# Substitutions in a Minibinder Against Peroxiredoxin

Target, peroxiredoxin from the Terrabacteria group: MSSKVVINLATGLEDAERVMIAFLVGGAATARGKQVAMFLTKDAVHLAVPGKAAGSPCEGCPPIERLFEQYADGGGELLVCPICVTARGLDGTEFAANARIAGATPLWEWIGDEPATVFSY

Starting binder: SEEEYEITRMQLINILRNLLRRVKSKEDQRIIARAIELLEKGEAEKISKEDKIRIFRLMKKFGFKGKRLLRKAKKLGDEEAAEILEEIFK

Predicted complex (target, then binder):
């Protein structure tokens, strides 16, 4: 029984602790074998560019790049909002291996008819 | 452990589902979908060597890291997969 988790992340590194928490929650879900989609909107779309999800969010905090790698290693997916990509001049950018361009319609196709636990950051 | 095996199996299924959404070849889609089906049934040993080779080459093409895949193969006890991964990612 594989339950679905959606993590809605609309904040980029302007609030690095929020990004850290989103990846901590997503990573913990993948560590339990859950299907996880992180829906990146607004400035969070930058996080899908290789190398951008990085840095120490606070003293004693894990590096974001480690949390990103743990999320990807556990099978976590990044759904990158195309409107937000275009608005930020990121058209044509090559995203991380676990990322794809996907707006609300592909998000709902991913959810399908199954229940999903949703976290918003 | 049995728990570690089951979690790794589910993570691999999730990775393959993500890959399935990215590949365009109908033949590659069939290979990946069949591997997912066998993993879901707990019949990973029935995935052919040829299918493992193709899947791992696709994973490399899409930027997956060999060391992390190798760790998963070892957690599943799949020596054949480990050998293939070492060859493809060397």
């Amino acid at each position: 029984m594989s339950s679905k988790v959606v993590i809605n992340l609309a904040t980029g590194l302007e609030d690095a602790e929020r990004v850290m928490i989103a990846f901590l929650v997503g990573g913990a879900a993948t560590a339990r074998g859950k299907q996880v989609a992180m829906f990146l909107t607004k400035d969070a779309v930058h996080l899908a560019v290789p190398g951008k999800a990085a840095g120490s969010p606070c003293e004693g905090c894990p590096p974001i790049e480690r949390l990103f790698e743990q999320y990807a290693d556990g099978g976590g997916e990044l759904l990158v909002c195309p409107i937000c990509v275009t608005a930020r001049g990121l058209d044509g950018t090559e995203f991380a291996a676990n990322a794809r361009i996907a707006g609300a319609t592909p998000l709902w196709e991913w959810i399908g008819d199954e229940p999903a636990t949703v976290f918003s950051y | 452990s049995e728990e570690e095996y089951e979690i790794t199996r589910m993570q691999l299924i999730n990775i393959l589902r993500n890959l399935l959404r990215r590949v365009k070849s109908k033949e590659d889609q069939r290979i990946i979908a069949r591997a997912i089906e066998l993993l879901e049934k707990g019949e990973a040993e029935k995935i052919s060597k040829e299918d493992k080779i193709r899947i791992f080459r696709l994973m490399k093409k899409f930027g997956f890291k060999g060391k992390r895949l190798l760790r998963k193969a070892k957690k599943l006890g799949d020596e054949e997969a480990a050998e293939i991964l070492e060859e493809i990612f060397k």

All structures and all effects of sequence changes were computed predictions rather than measurements.

## The first helix and the target's backbone

The first candidate, isoleucine 15 to phenylalanine with asparagine 18 to serine, was set against the starting sequence, and its predicted binding was inferior. Phe15 reached target Asp73, but the shorter Ser18 lost Asn18's hydrogen bond to the target's Gly75 backbone, a loss that may have outweighed the added packing.

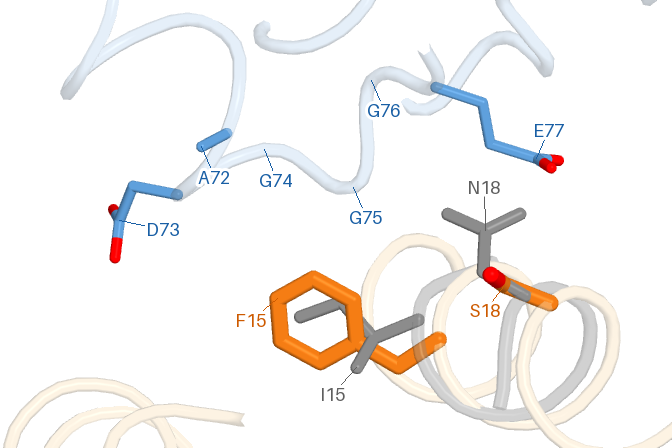
Isoleucine 15 to phenylalanine and asparagine 18 to serine near target Asp73, Gly75 and Glu77, with old side chains gray, new ones orange and target residues blue. Throughout, dashed lines are the polar contacts of just the one model drawn; the text goes by what most predictions agree on, which may be fewer bonds.

When asparagine 18 to lysine, arginine 21 to histidine and lysine 72 to tyrosine were introduced, the predicted complex was far weaker. No reliable pose emerged. Arg21 and Lys72 had formed salt bridges with target Glu77 and Asp73, so lost charge pairing plausibly contributed.

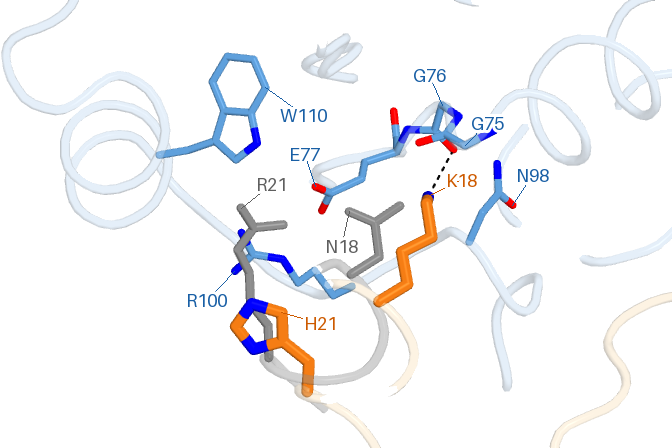
Asparagine 18 to lysine and arginine 21 to histidine near target Glu77 and Arg100.

Changing isoleucine 15 to valine, asparagine 18 to threonine and phenylalanine 62 to methionine loosened the binder's predicted grip. The smaller Val15 only grazed target Gly75, and Thr18 traded its predecessor's hydrogen bond for packing against target Asn98. Binder position 62 remained peripheral.

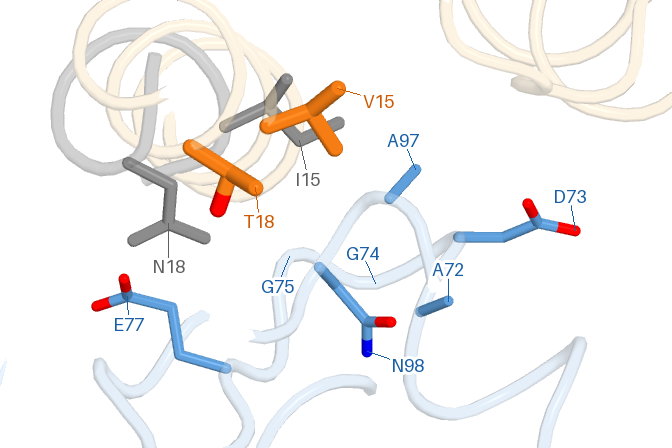
Asparagine 18 to threonine and isoleucine 15 to valine near target Gly75 and Asn98.

Assessed with methionine 10 to tyrosine and asparagine 14 to aspartate, the binder greatly underperformed the parent sequence in prediction. Its placement was uncertain. Asn14 had hydrogen-bonded to the target's Lys34 backbone, perhaps as a donor, a role that charged aspartate cannot fill.

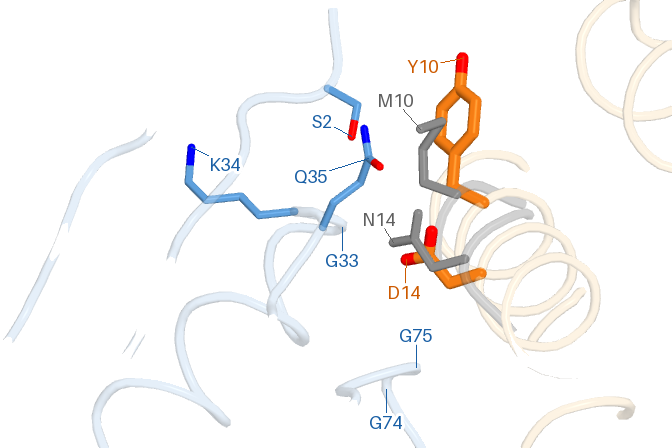
Asparagine 14 to aspartate and methionine 10 to tyrosine, overlaid on the earlier pose near target Gly33 and Lys34.

The candidate carrying asparagine 14 to threonine and arginine 17 to threonine showed predicted binding inferior to the parent sequence's. Hydrogen bonds to the target's Lys34 backbone and Gln35 disappeared, suggesting that the threonines lacked the reach to make them.

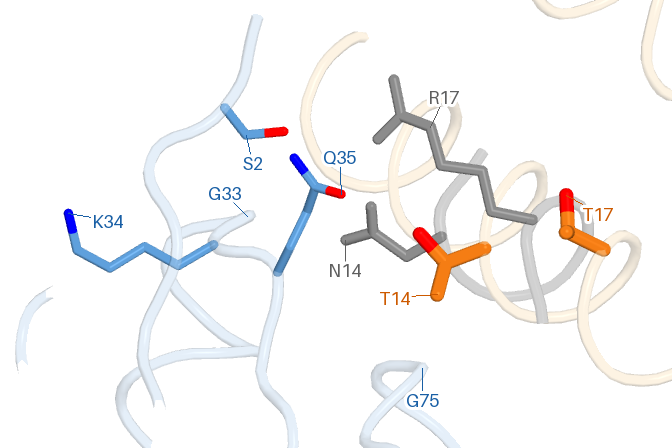
Asparagine 14 to threonine and arginine 17 to threonine near target Lys34 and Gln35.

With glutamine 11 to arginine, asparagine 14 to arginine and arginine 22 to lysine, the modelled complex was much weaker. All three original residues had hydrogen-bonded to target backbone, but without a dependable structure the loss could not be apportioned.

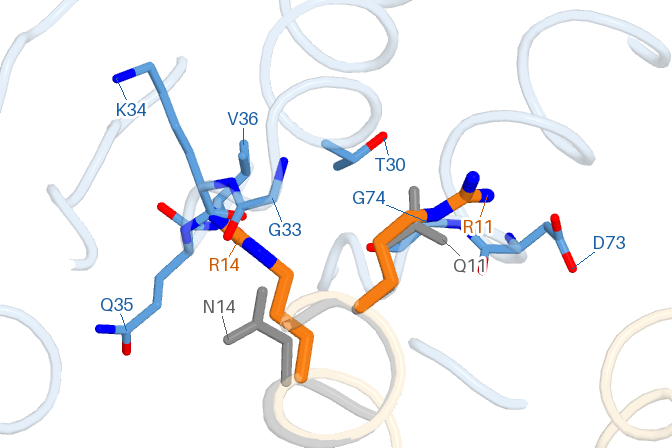
Asparagine 14 to arginine and glutamine 11 to arginine, overlaid on the earlier pose near target Thr30 and Lys34.

The binder was altered by isoleucine 7 to asparagine, glutamine 11 to arginine and lysine 65 to serine. Its predicted grip loosened sharply, and its pose was unresolved. Of the original residues, only Gln11 had made substantial contact; Ile7 had brushed target Ala31 and Gly33, and Lys65, in a loop, had lacked a steady partner.

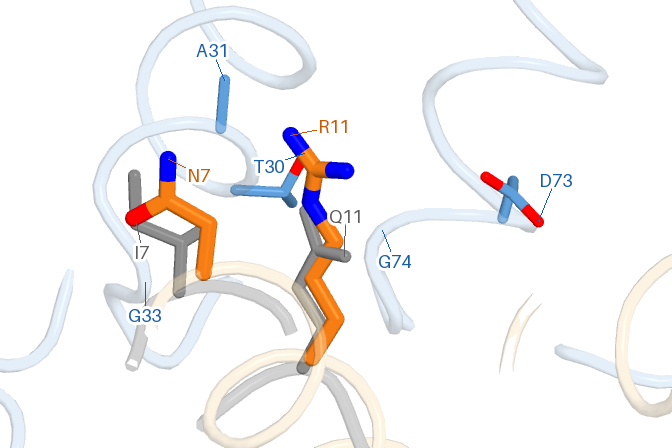
Glutamine 11 to arginine and isoleucine 7 to asparagine near target Thr30, Ala31 and Gly33.

Assessed alone, glutamine 11 to arginine was predicted to underperform the parent sequence. Arg11 still lay against target Gly74 and gained a salt bridge to Asp73, but lost the hydrogen bond to the target's Thr30 backbone. The neutral amide's bond was apparently worth more than the new charge pair.

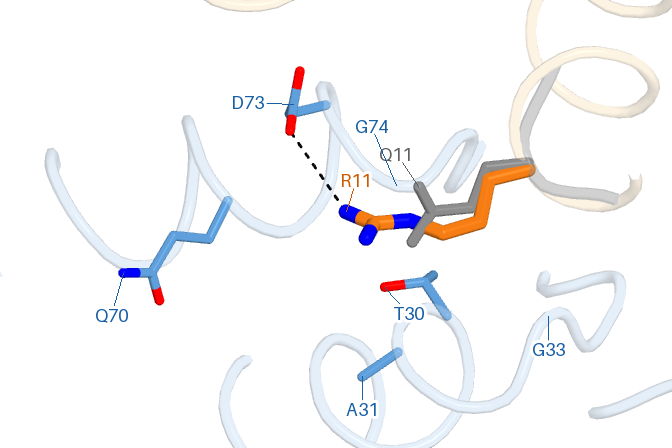
Glutamine 11 to arginine near target Thr30, Asp73 and Gly74.

A candidate combining serine 1 to aspartate with methionine 10 to phenylalanine was indistinguishable from the parent sequence in predicted binding, and was not kept. Binder position 1 made no lasting contact. Phe10 covered target Gly33 as methionine had, also reaching target Ser2 without evident benefit.

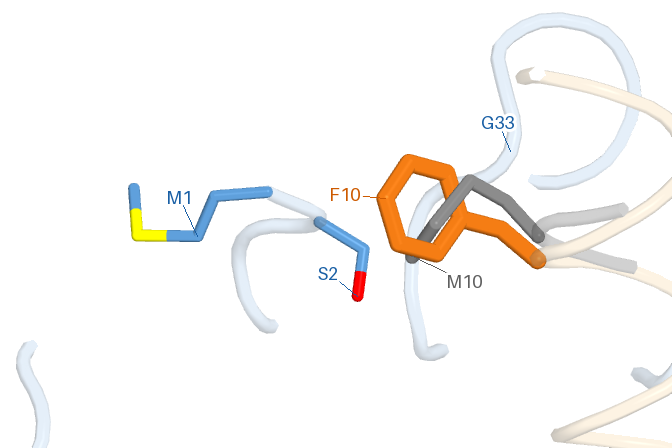
Methionine 10 to phenylalanine near target Ser2 and Gly33.

When asparagine 14 to serine and asparagine 18 to arginine were introduced, the computed complex was far weaker, with no trustworthy pose. Both amides had bonded to target backbone, and a shorter and a much longer replacement probably fitted that spacing poorly.

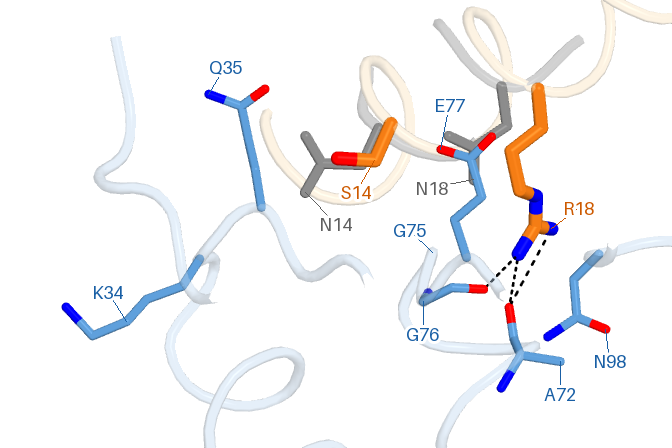
Asparagine 18 to arginine and asparagine 14 to serine near target Lys34, Gly75 and Glu77.

## Around the target's Asp73, Gly75 and Asn98

Changing isoleucine 15 to histidine and arginine 22 to lysine greatly tightened the predicted grip, and this candidate became the parent sequence. His15 kept the packing against target Gly75 and added a hydrogen bond to the Asp73 backbone, which isoleucine's side chain cannot make. Lys22 retained bonds to the backbone of target Ala97 and Ala99, though not Ala96. Elsewhere, Asn14 bonded to the target's Gly74 backbone, Arg68 met target Ala72, and Arg71 paired with target Asp73. The contacts pointed toward histidine, but neither substitution was tested alone.

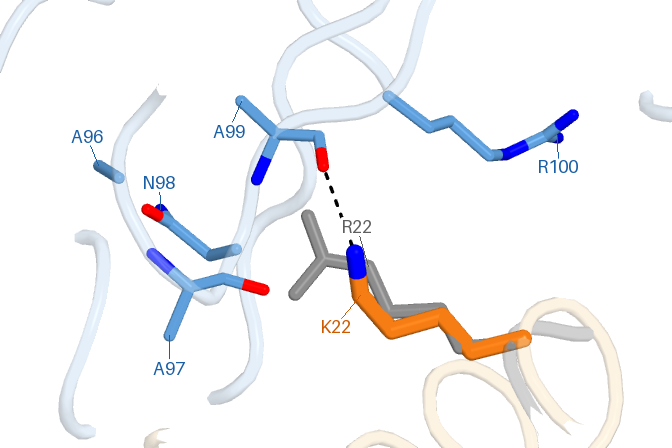
Arginine 22 to lysine near target Ala96, Ala97 and Ala99.

Assessed with arginine 17 to lysine and arginine 71 to alanine, the binder underperformed the new parent sequence in prediction. Lys17 scarcely reached target Gln35, where arginine had packed, and Ala71 gave up the salt bridge to target Asp73. Asn14's contacts also shifted, so several losses may have contributed.

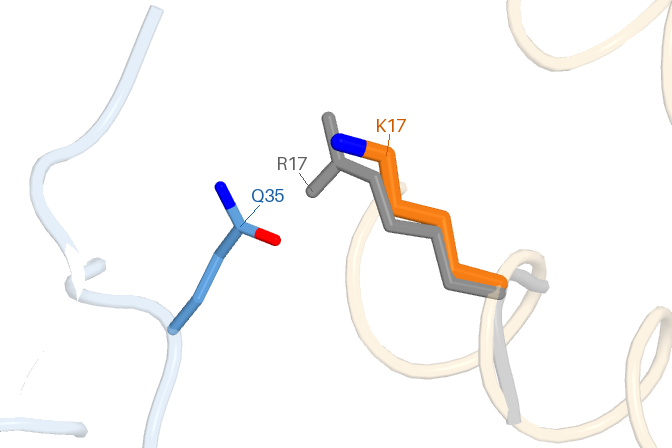
Arginine 17 to lysine near target Gln35.

The asparagine 18 to isoleucine candidate was set against the parent sequence, proved superior in predicted binding, and was carried forward. Ile18 forfeited the backbone hydrogen bond but packed across target Gly75, Glu77 and Asn98, while Arg21 added packing on target Glu77. The bond was evidently dispensable when a nonpolar side chain covered more of this patch than serine or threonine had.

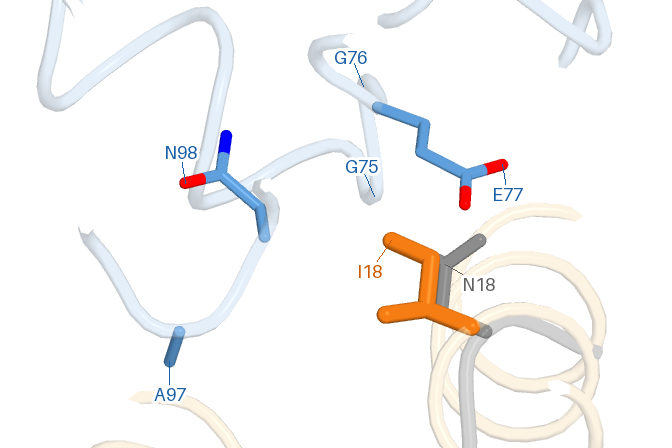
Asparagine 18 to isoleucine near target Gly75, Glu77 and Asn98.

## The contact helices and their surroundings

When phenylalanine 89 to tryptophan was introduced, the predicted complex was essentially no different, and the parent sequence stood. Neither aromatic side chain, on the binder's fifth helix, steadily touched the target.

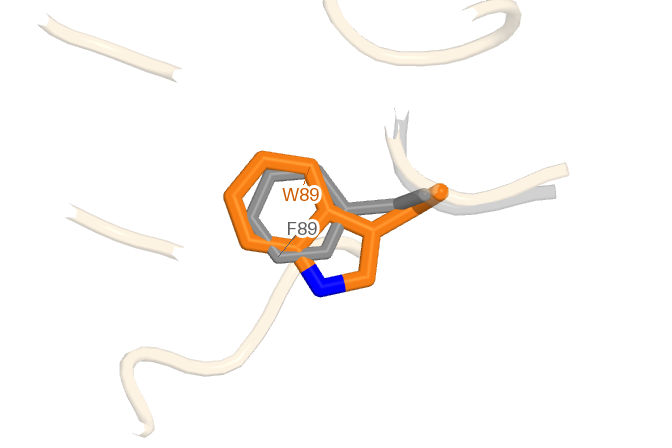
Phenylalanine 89 to tryptophan, with no target residue near enough to draw.

The binder was altered by asparagine 14 to arginine and arginine 68 to phenylalanine, and its predicted grip loosened greatly. Phe68 could not keep the salt bridge to target Glu69. Arg14 bonded to the target's Gly33 and Lys34 backbone but not Gly74, and binder positions 14, 15 and 18 all lost packing on target Gly75, as though the longer side chain had displaced the helix.

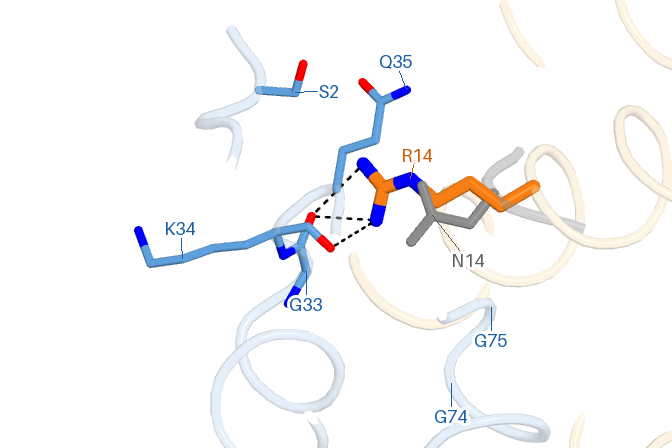
Asparagine 14 to arginine near target Gly33, Lys34 and Gly75.

Assessed with tyrosine 5 to glutamate, isoleucine 13 to alanine and leucine 16 to alanine, the binder was predicted to outperform the parent sequence, and all three were kept. None of these first-helix positions steadily contacted the target before or after, and a salt bridge from Lys65 to target Glu69 disappeared. The contacts did not explain the gain.

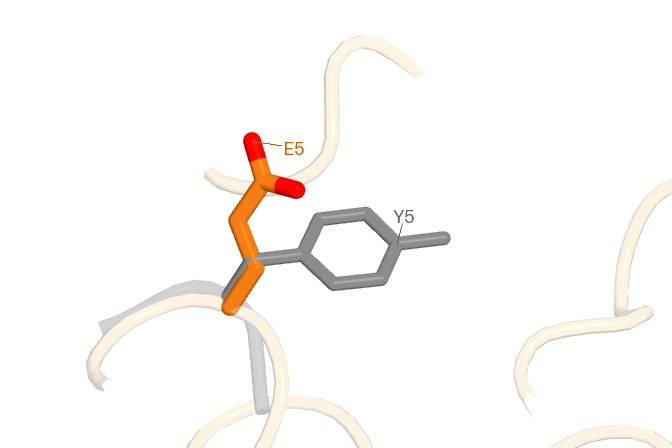
Tyrosine 5 to glutamate, with no target residue near enough to draw.

Compared with that parent sequence, the histidine 15 to asparagine candidate had inferior predicted binding. Asn15 preserved the hydrogen bond to the target's Asp73 backbone but lost packing on Gly75, and Arg68 no longer rested on target Ala72. Histidine's ring therefore seemed to matter alongside its polarity.

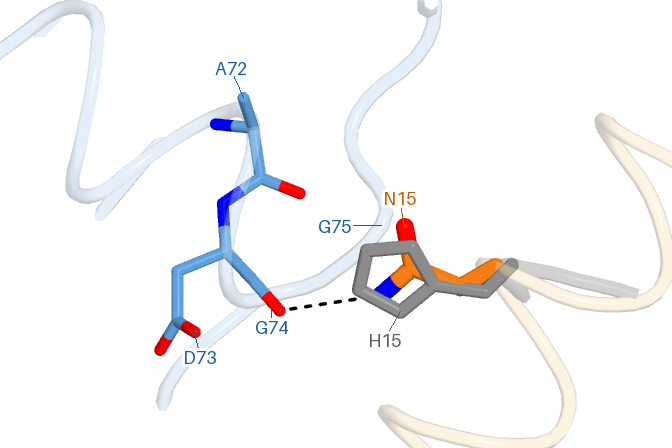
Histidine 15 to asparagine near target Asp73 and Gly75.

When asparagine 14 to glutamate, phenylalanine 64 to arginine and arginine 68 to histidine were introduced, the modelled complex was far weaker and its arrangement uncertain. Phe64 had only skimmed target Ala97, making the loss of Asn14's amide or Arg68's salt bridge a likelier cause.

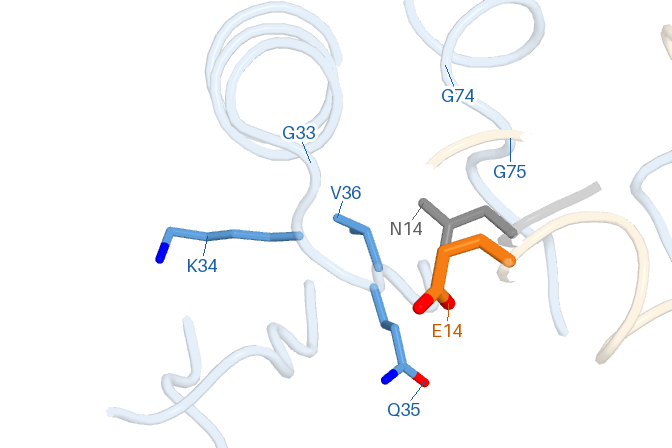
Asparagine 14 to glutamate, overlaid on the earlier pose near target Lys34 and Gly74.

## The whole interface

The best design carried Glu5, Ala13, His15, Ala16, Ile18 and Lys22. It was predicted to bind far better than the start, through a confidently modelled interface.

Final binder: SEEEEEITRMQLANHARILLRKVKSKEDQRIIARAIELLEKGEAEKISKEDKIRIFRLMKKFGFKGKRLLRKAKKLGDEEAAEILEEIFK

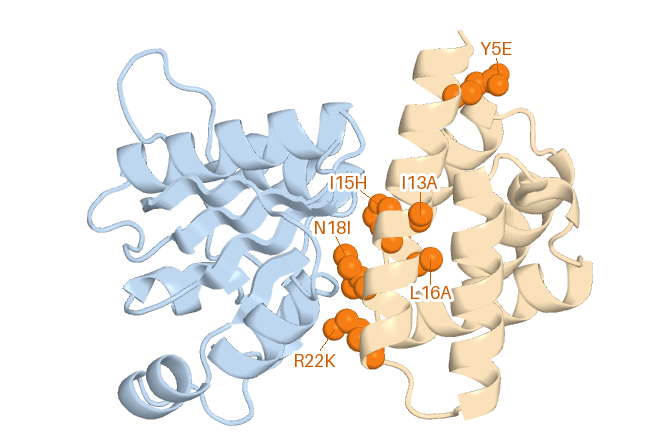
The final complex, with the target pale blue, the binder pale orange and side chains differing from the start as orange spheres.

The predictions favored a first helix that hydrogen-bonded to exposed target backbone: amides at binder positions 11 and 14 for target Thr30, Lys34 and Gly74, histidine at 15 to bond to target Asp73 while covering Gly75, and a long basic side chain at 22 for target Ala97 and Ala99. They also favored nonpolar isoleucine at 18, with Arg17 resting on target Gln35. Positive charges met the target's acids, with Arg21 facing Glu77 and, from the fourth helix, Arg68 facing Glu69 and Arg71 and Lys72 facing Asp73.

The predictions disfavored arginine at binder position 11 and asparagine at 15. Every candidate that replaced Asn14 or one of those four salt-bridging residues also fared worse, although each carried other substitutions too.